# Refining a nanobody against a LIM domain protein

The target is a LIM zinc-binding domain-containing protein from Rhabditida, possibly just one domain of it.

Target sequence: MPEMRLPSTSVYEEFINARNEIALDIGYVAANIPKRMECHKCSGILERDEMAVIAPKLGESTGWHPACFTCTTCEQLLVDLTYCVKDDQIYCERHYAELHKPRCAACDEVR

Starting nanobody: EVQLQASGGGLVQAGGSLRLSCAASGSNFDLISMAWYRQSPGKERELVAKSKYGRTEYADSVKGRFTISNDAAKNTVDLQMNSLKPEDTAVYYCNARVILEEGRRYPGSDVWGQGTQVTVSS

This is the structural model for those sequences.
């Protein structure tokens, strides 16, 4: 019998990885940022010698204090540094998914 | 301690172009953003274009006609203004938001340049 071609695990993994790369990313901690910058959440200053979380999908010049690296919706700390991006804001996976829910006709509010 | 020097204004016919330039100089500062604002007589100063950490923002009235660009090595920001209209006539102000002092509890500070007149004749 010729070998049956089932969908390979690598094809499925490539599809999942491509989808995740569109929205999901992982941040990293920098101990030495090249210049002082404004924290993306609190607008306080990140000093060159303090630890900053960098979110590559928002650019290497966008940083947070570690305690400020929180989901925009629930404000829970993203302790594993995993984040989703929408409109220059970060979200946990749960609340990113909820941004795609249809608007409720009875609750037609923007905020 | 930080000074902004703006240049490039003047008189131009409608449909024409101008390029404004602004340079930040000083010691021991880090840029958060640079922007152009404008003010017509009797109106409040309004944002025209802003560059913050590589992200750009434009007033709706200038989208597609104006382009902000920056040179981080020179701490300069330029505003290329194309397809100018008489409604673009205003004094244009360069703004920078900068970090001047040490300590994470100090917020950034705004610095303003001298205005430069742009006049668009019909």
């Amino acid at each position: 019998m010729p070998e049956m071609r089932l969908p390979s695990t690598s094809v499925y993994e490539e599809f999942i990885n491509a989808r995740n790369e569109i929205a999901l990313d992982i941040g990293y901690v920098a101990a030495n940022i090249p210049k002082r910058m404004e924290c993306h959440k609190c607008s306080g200053i990140l000093e060159r010698d303090e630890m900053a979380v960098i979110a590559p999908k928002l650019g290497e010049s966008t940083g947070w204090h570690p305690a400020c690296f929180t989901c925009t919706t629930c404000e829970q700390l993203l302790v594993d540094l995993t984040y989703c991006v929408k409109d220059d804001q970060i979200y946990c996976e749960r609340h990113y998914a909820e941004l795609h829910k249809p608007r409720c006709a009875a609750c037609d509010e923007v905020r | 301690e930080v000074q902004l020097q703006a240049s490039g204004g003047g008189l131009v016919q409608a449909g024409g172009s101008l390029r404004l330039s602004c340079a930040a100089s000083g010691s021991n500062f880090d840029l958060i953003s640079m922007a152009w604002y404008r003010q017509s007589p009797g109106k409040e100063r309004e944002l025209v274009a802003k560059s913050k950490y590589g992200r750009t923002e434009y007033a709706d009235s200038v989208k597609g006609r104006f382009t902000i660009s920056n040179d981080a090595a020179k701490n300069t920001v330029d505003l290329q203004m194309n397809s100018l209209k008489p409604e673009d006539t205003a004094v244009y102000y360069c703004n920078a938001r900068v970090i001047l002092e040490e300590g994470r509890r100090y917020p950034g500070s705004d610095v303003w340049g001298q205005g430069t007149q742009v006049t668009v004749s019909s």

Numbering is sequential along each chain rather than following an antibody scheme, and residues belong to the nanobody unless marked as the target's. Nothing here was measured: structures and binding outcomes alike are predictions.

The starting design uses all three binding loops. In CDR1, Asp30 forms a salt bridge with target Arg36, and Ile32 rests against target Glu38, whose charge is met by Lys52 and Arg97. In CDR2, Tyr53 lies against target Met37 and Ser61, while Arg55 reaches target Leu58 and Thr62. CDR3 runs along target Arg36, Ile45 and Glu47.

Each step modifies the working design, the best so far, and is compared with it.

## CDR1 and CDR3 around target Arg36

Step 1, Asp30→Asn + Gly108→Val, is predicted to bind far worse and yields no reliable binding geometry. Asn resembles Asp in shape but lacks the charge that pairs with target Arg36. Val adds bulk where Gly108 only grazes target Ile45. Either could be responsible.

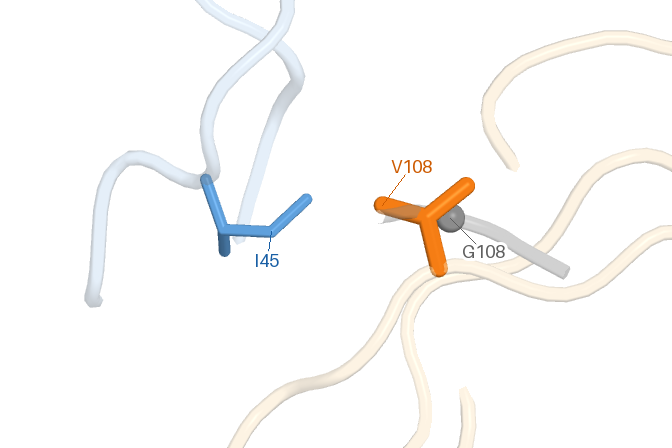
Gly108→Val near target Ile45, with the old side chain gray, the new one orange and target residues blue. Each close-up shows one of several predicted models, with close polar atoms joined by dashes; the discussion ignores those that don't recur across predictions.

With Asp30→Lys + Glu101→Leu in step 2, predicted affinity decreases sharply, and the nanobody cannot be placed with confidence. Lys puts a positive charge beside target Arg36, which probably repels it. Glu101 hydrogen-bonds to that arginine through its backbone, but Leu also removes a nearby acid.

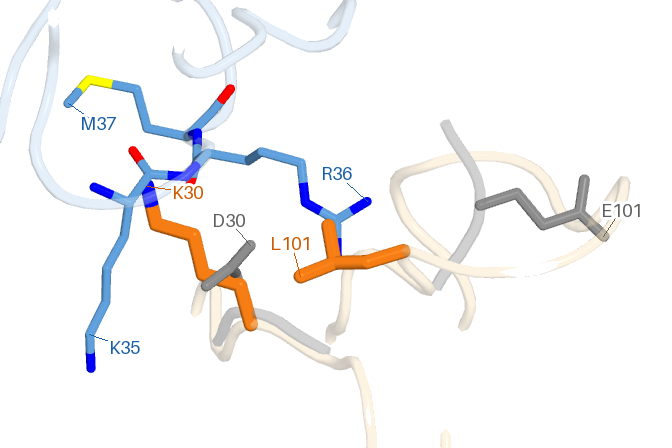
Asp30→Lys + Glu101→Leu beside target Lys35, Arg36 and Met37.

Step 3, Leu100→Thr, leaves predicted affinity about the same. Both side chains in this CDR3 position only brush target Arg36, so there seems little to gain or lose. The working design keeps Leu.

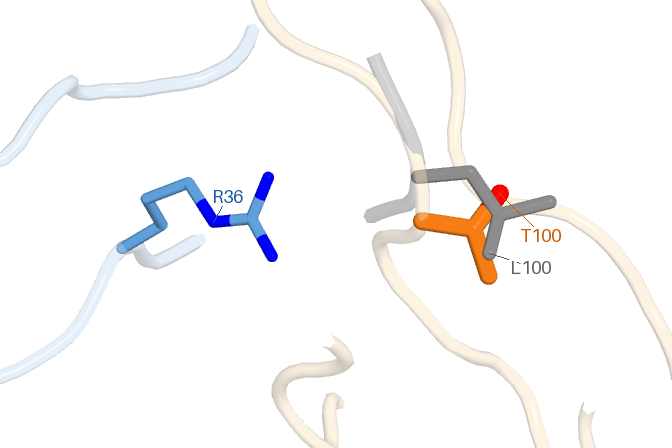
Leu100→Thr beside target Arg36.

Arg104→Ser, in step 4, is predicted to be tolerated, without a gain, and is not kept. Arg104 makes a salt bridge with target Glu50 and a backbone hydrogen bond with target Ile45, whereas Ser only skims target Ile45 and Glu47. Those bonds apparently contribute little overall.

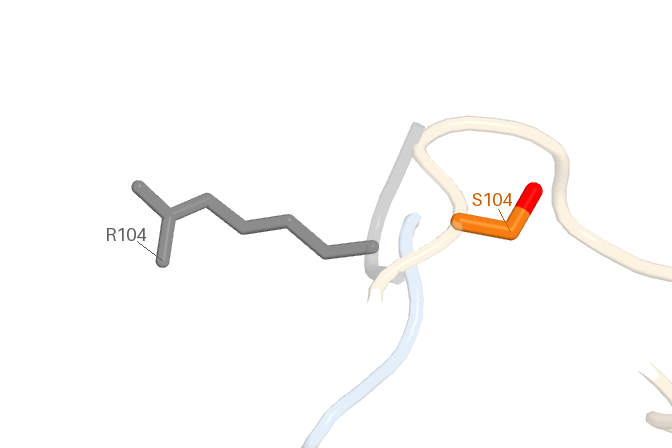
Arg104→Ser, with no target residue near enough to be drawn.

In step 5, Phe29→Tyr + Ile32→Asn comes out far behind in the prediction, with no settled pose. Phe29 hardly meets target Arg36, but Ile32 sits against target Glu38. Polar Asn may lose that packing, though the added hydroxyl at position 29 could also disturb CDR1.

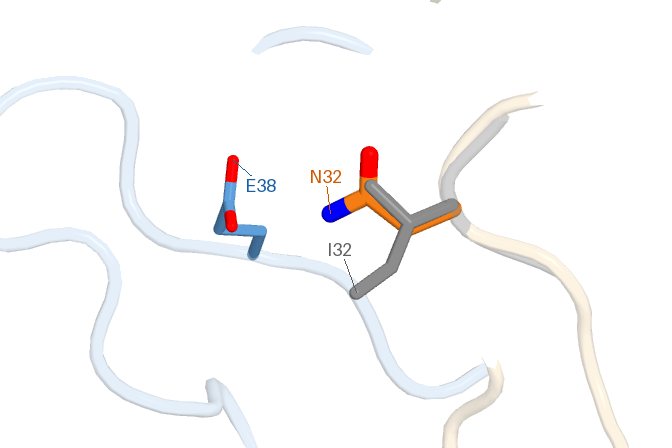
Ile32→Asn beside target Glu38.

## CDR2 and its neighbouring loops

Step 6, Tyr53→His + Leu100→Ile, is predicted to be very damaging, leaving the pose uncertain. Besides covering target Met37 and Ser61, Tyr53 hydrogen-bonds to the backbone of target Glu38, and the shorter His may not reach. Position 100 has little contact, making Tyr53 the likelier cause.

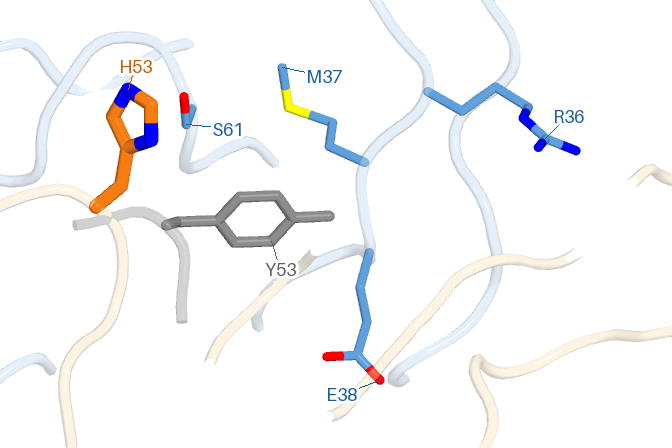
Tyr53→His among target Arg36, Met37, Glu38 and Ser61.

Predicted affinity after Ile99→Ala + Tyr106→Ser, step 7, decreases, and no dependable complex emerges. Ile99 nestles among target Arg36, Met37 and Ile45, a space that Ala probably underfills. Tyr106 has only a glancing contact with target Ile45, but its share is not isolated.

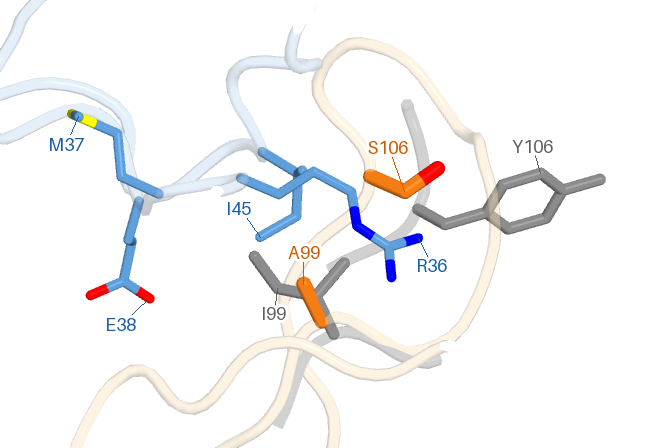
Ile99→Ala + Tyr106→Ser near target Arg36, Met37, Glu38 and Ile45.

Step 8, Leu31→Glu + Glu102→Arg, is predicted to bind worse, without a clear docking position. Leu31 has no steady target contact, and Glu102 only brushes target Arg36 and Glu47. The contacts do not explain this result, although a new positive charge near target Arg36 may be unwelcome.

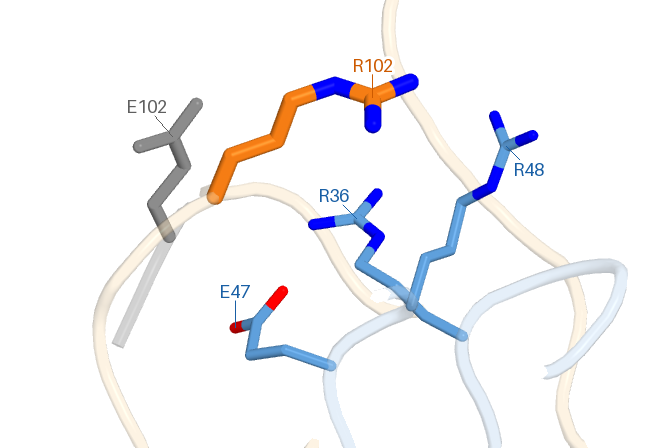
Glu102→Arg near target Arg36, Glu47 and Arg48.

Tyr53→Phe, alone in step 9, comes out far behind in the prediction and gives no trustworthy pose. Phe keeps the ring and removes only the hydroxyl. This points to the hydrogen bond with the backbone of target Glu38 as an anchor.

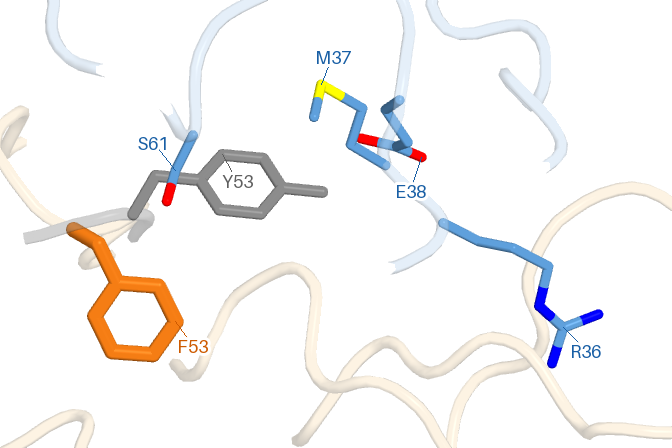
Tyr53→Phe among target Arg36, Met37, Glu38 and Ser61.

For step 10, Tyr53→Asn + Arg104→Trp, predicted affinity decreases and the binding mode is unresolved. Asn can hydrogen-bond but has neither the reach of Tyr nor a ring to lay on target Met37. Trp gives up the salt bridge to target Glu50, which step 4 suggests is dispensable, but its bulk may matter.

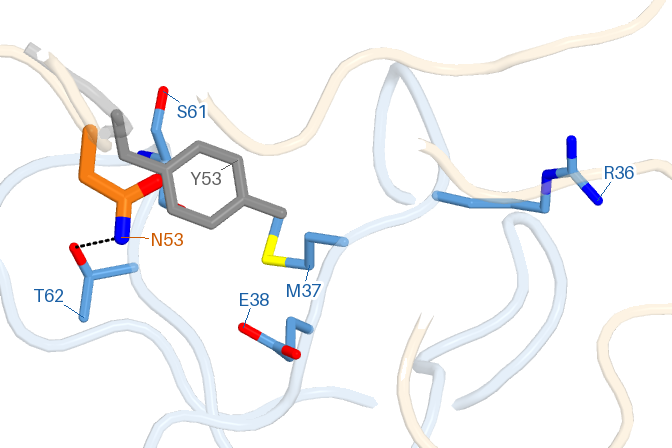
Tyr53→Asn near target Met37, Glu38, Ser61 and Thr62.

Step 11, Arg55→Tyr + Gly103→Phe, is predicted to bind much worse, with no convincing placement. Arg55 hydrogen-bonds to target Thr62 and the backbone of target Leu58, an arrangement Tyr is unlikely to copy. Phe may also strain CDR3 where flexible Gly103 makes a backbone hydrogen bond to target Glu47.

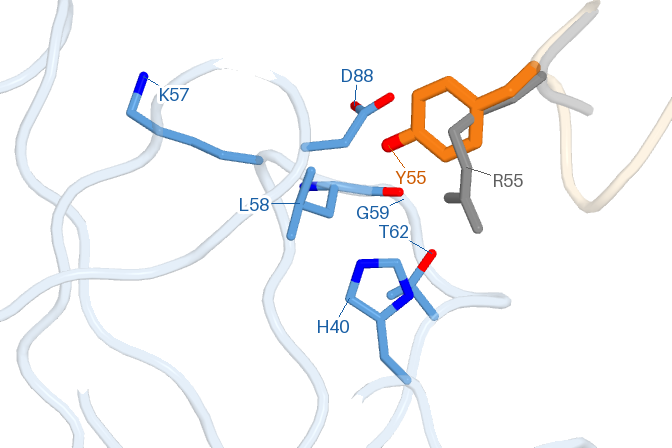
Arg55→Tyr near target His40, Leu58, Thr62 and Asp88.

## CDR3 between target Ile45 and Arg36

With Tyr106→Gln + Pro107→Ser in step 12, predicted affinity increases, and the pair enters the working design. Where Tyr only grazed target Ile45, Gln106 forms a backbone-to-backbone hydrogen bond with it. Ser107 lightly touches target Ser43 and Ile45, whereas Pro had no steady contact.

Elsewhere, Leu100 gains a backbone hydrogen bond to target Arg36 as Glu101 loses its own, and the Gly103 bond to target Glu47 and the Arg104 salt bridge disappear. Removing the rigid proline may let the loop settle along the target strand, though neither replacement is tested alone.

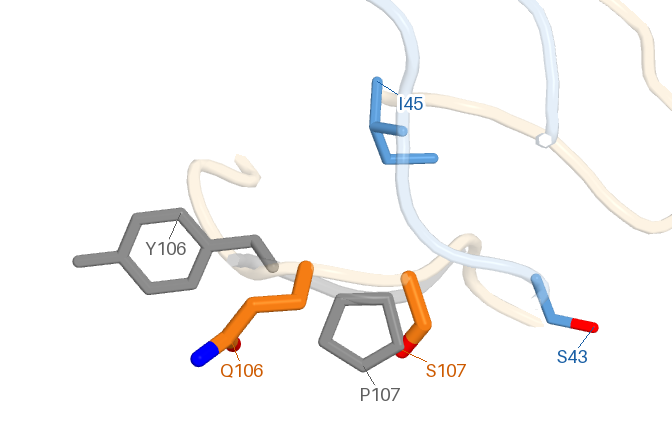
Tyr106→Gln + Pro107→Ser beside target Ser43 and Ile45.

Step 13, Tyr53→Leu + Ile99→Leu, is predicted to be highly damaging and produces no well-defined complex. Leu53 cannot make the side-chain hydrogen bond to target Glu38. Leu99 stays hydrophobic but branches differently against target Met37 and Ile45, a change whose effect is obscured by the loss of Tyr53.

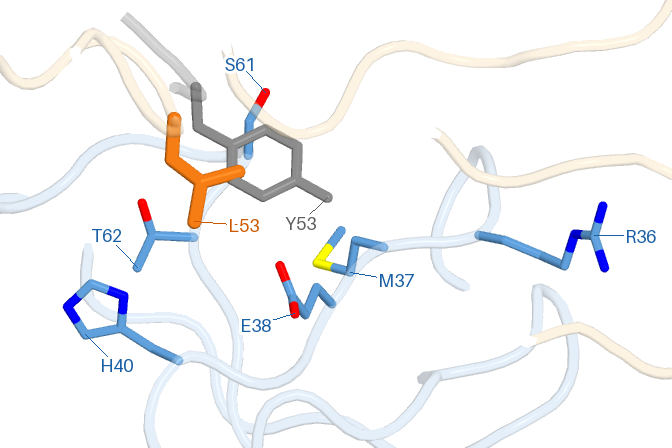
Tyr53→Leu near target Met37, Glu38, His40 and Ser61.

Glu101→Asp + Glu102→Asp, step 14, comes out ahead in the prediction and is carried forward. Glu101 by now forms a salt bridge with target Arg36, which Asp101 preserves, while position 102 has no steady contact in either form. Shorter acids may hold the charge in place with less flexibility, but the contacts do not show why the pair helps.

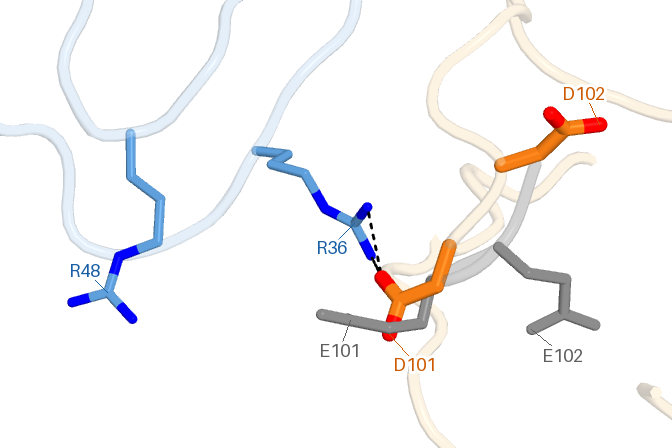
Glu101→Asp + Glu102→Asp near target Arg36 and Arg48.

Step 15 returns to Leu100→Thr, which is now predicted to be advantageous and joins the working design. Thr keeps the backbone hydrogen bond to target Arg36. Asn28 regains a backbone hydrogen bond to that arginine and Asp30 comes to rest against target Lys35, while Arg55 loses a salt bridge it had acquired with target Asp88. Since the same replacement was neutral in step 3, its value seems to depend on the remodelled CDR3.

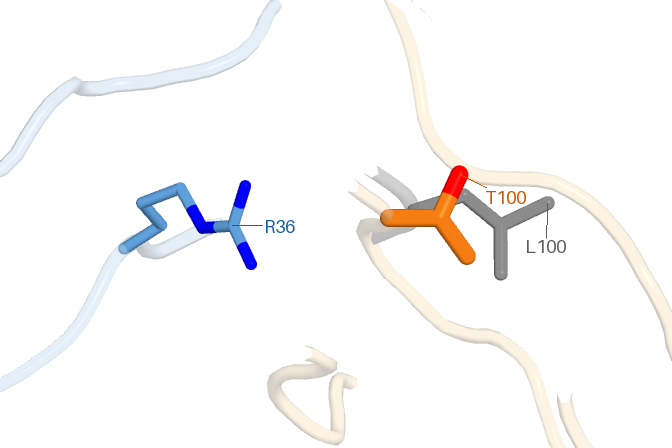
Leu100→Thr next to target Arg36.

## The surface around target Met37 and Glu38

In step 16, Ile32→Ser is predicted to bind worse. Ser stays against target Glu38 and adds a hydrogen bond to it. Arg97 also packs against that glutamate, Gly108 bonds to it through its backbone, and Ile99 makes a backbone hydrogen bond to target Arg36. Extra bonds need not help: the nonpolar bulk of Ile may be worth more, consistent with step 5.

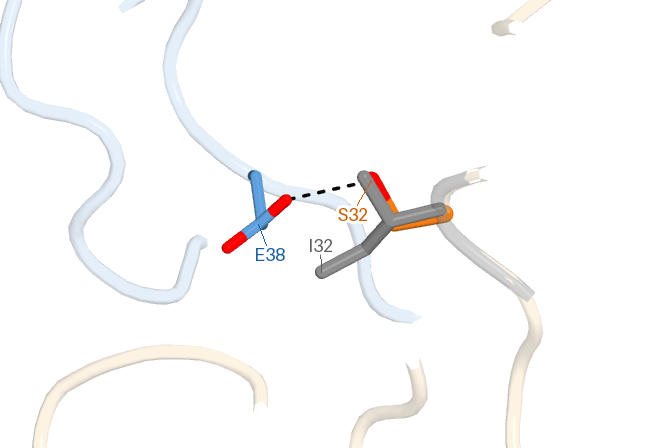
Ile32→Ser beside target Glu38.

When step 17 applies Tyr53→Phe to the updated design, predicted affinity again decreases steeply. Phe merely brushes target Lys35 and Ser61, losing the Met37 packing and the Glu38 backbone bond, and Lys52 loses its salt bridge to target Glu38. New contacts from Leu31 to target Lys35 and from Arg55 to target Leu58 and Asp88 do not compensate. The hydroxyl appears to hold this part of CDR2 in position.

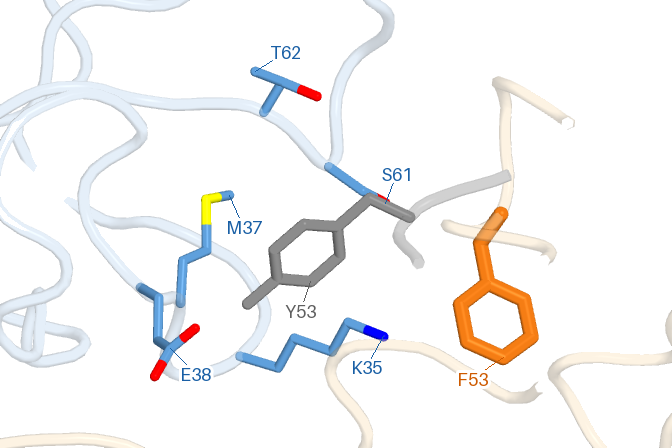
Tyr53→Phe near target Lys35, Met37, Glu38 and Ser61.

Step 18, Asp30→Met + Ile99→Val, falls far behind in the prediction, with no stable pose found. Met cannot reproduce the salt bridge from Asp30 to target Arg36 and is unlikely to keep its hydrogen bond to that residue's backbone. Val trims the side chain lying against target Met37 and Ile45. Both losses may contribute.

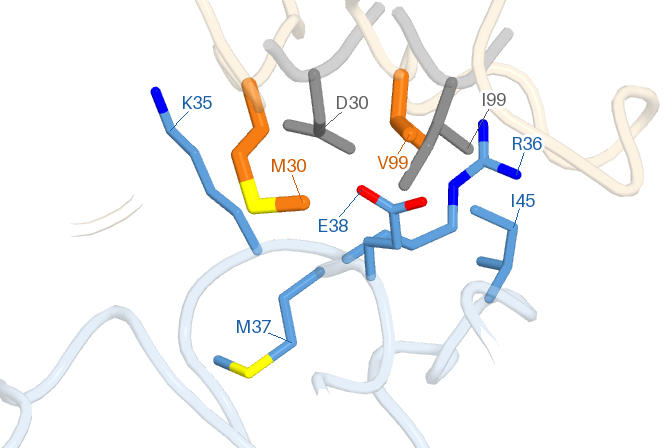
Asp30→Met + Ile99→Val near target Lys35, Arg36, Met37 and Ile45.

Ile32→Leu + Arg55→Pro, step 19, is predicted to bind far worse, and its placement is unreliable. Leu alters the shape resting on target Glu38. Pro removes the side chain that bonds to target Leu58 and Thr62 and leans on target Asp88, and it may also distort CDR2.

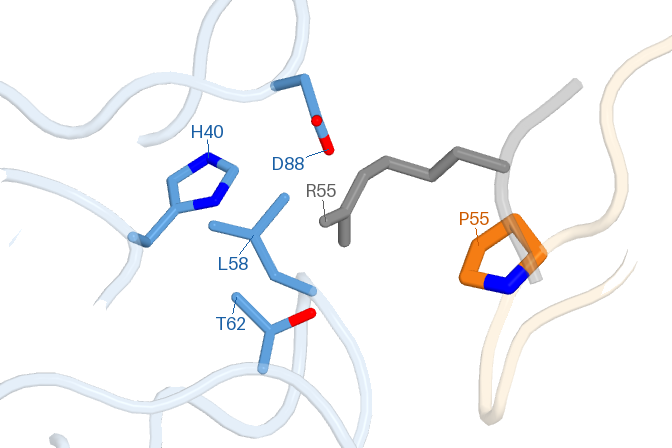
Arg55→Pro near target His40, Leu58, Thr62 and Asp88.

## The interface as a whole

The best design comes from step 15 and carries Leu100→Thr + Glu101→Asp + Glu102→Asp + Tyr106→Gln + Pro107→Ser, all in CDR3. It is predicted to bind far better than the start, with moderate confidence in the modelled interface.

Final nanobody: EVQLQASGGGLVQAGGSLRLSCAASGSNFDLISMAWYRQSPGKERELVAKSKYGRTEYADSVKGRFTISNDAAKNTVDLQMNSLKPEDTAVYYCNARVITDDGRRQSGSDVWGQGTQVTVSS

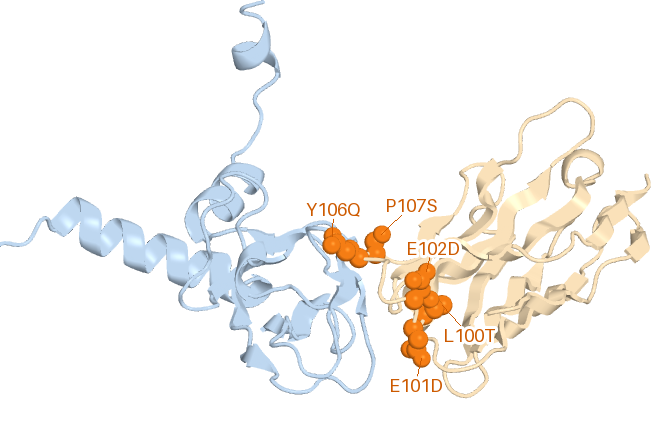
The final complex, with the target pale blue, the nanobody pale orange and the changed side chains as orange spheres.

The predictions favor surrounding target Arg36 with acids at positions 30 and 101 and backbone hydrogen bonds from Asn28 and Thr100. Target Glu38 is served by the positive charges of Lys52 and Arg97, the packing of Ile32, and above all Tyr53, whose hydroxyl has the clearest support from single replacements. Hydrophobic Ile99 against target Met37 and Ile45, and a long hydrogen-bonding Arg55, also look worth keeping, although both were only replaced in pairs.

The room for predicted gains lies in CDR3, with short polar or acidic residues at positions 100 to 102 and a backbone that can pair with target Ile45 at position 106. The predictions argue against removing the charge of Asp30, substituting Tyr53, shrinking Ile32 or Ile99, or trading nonpolar packing for a hydrogen bond on the assumption that more bonds must be better.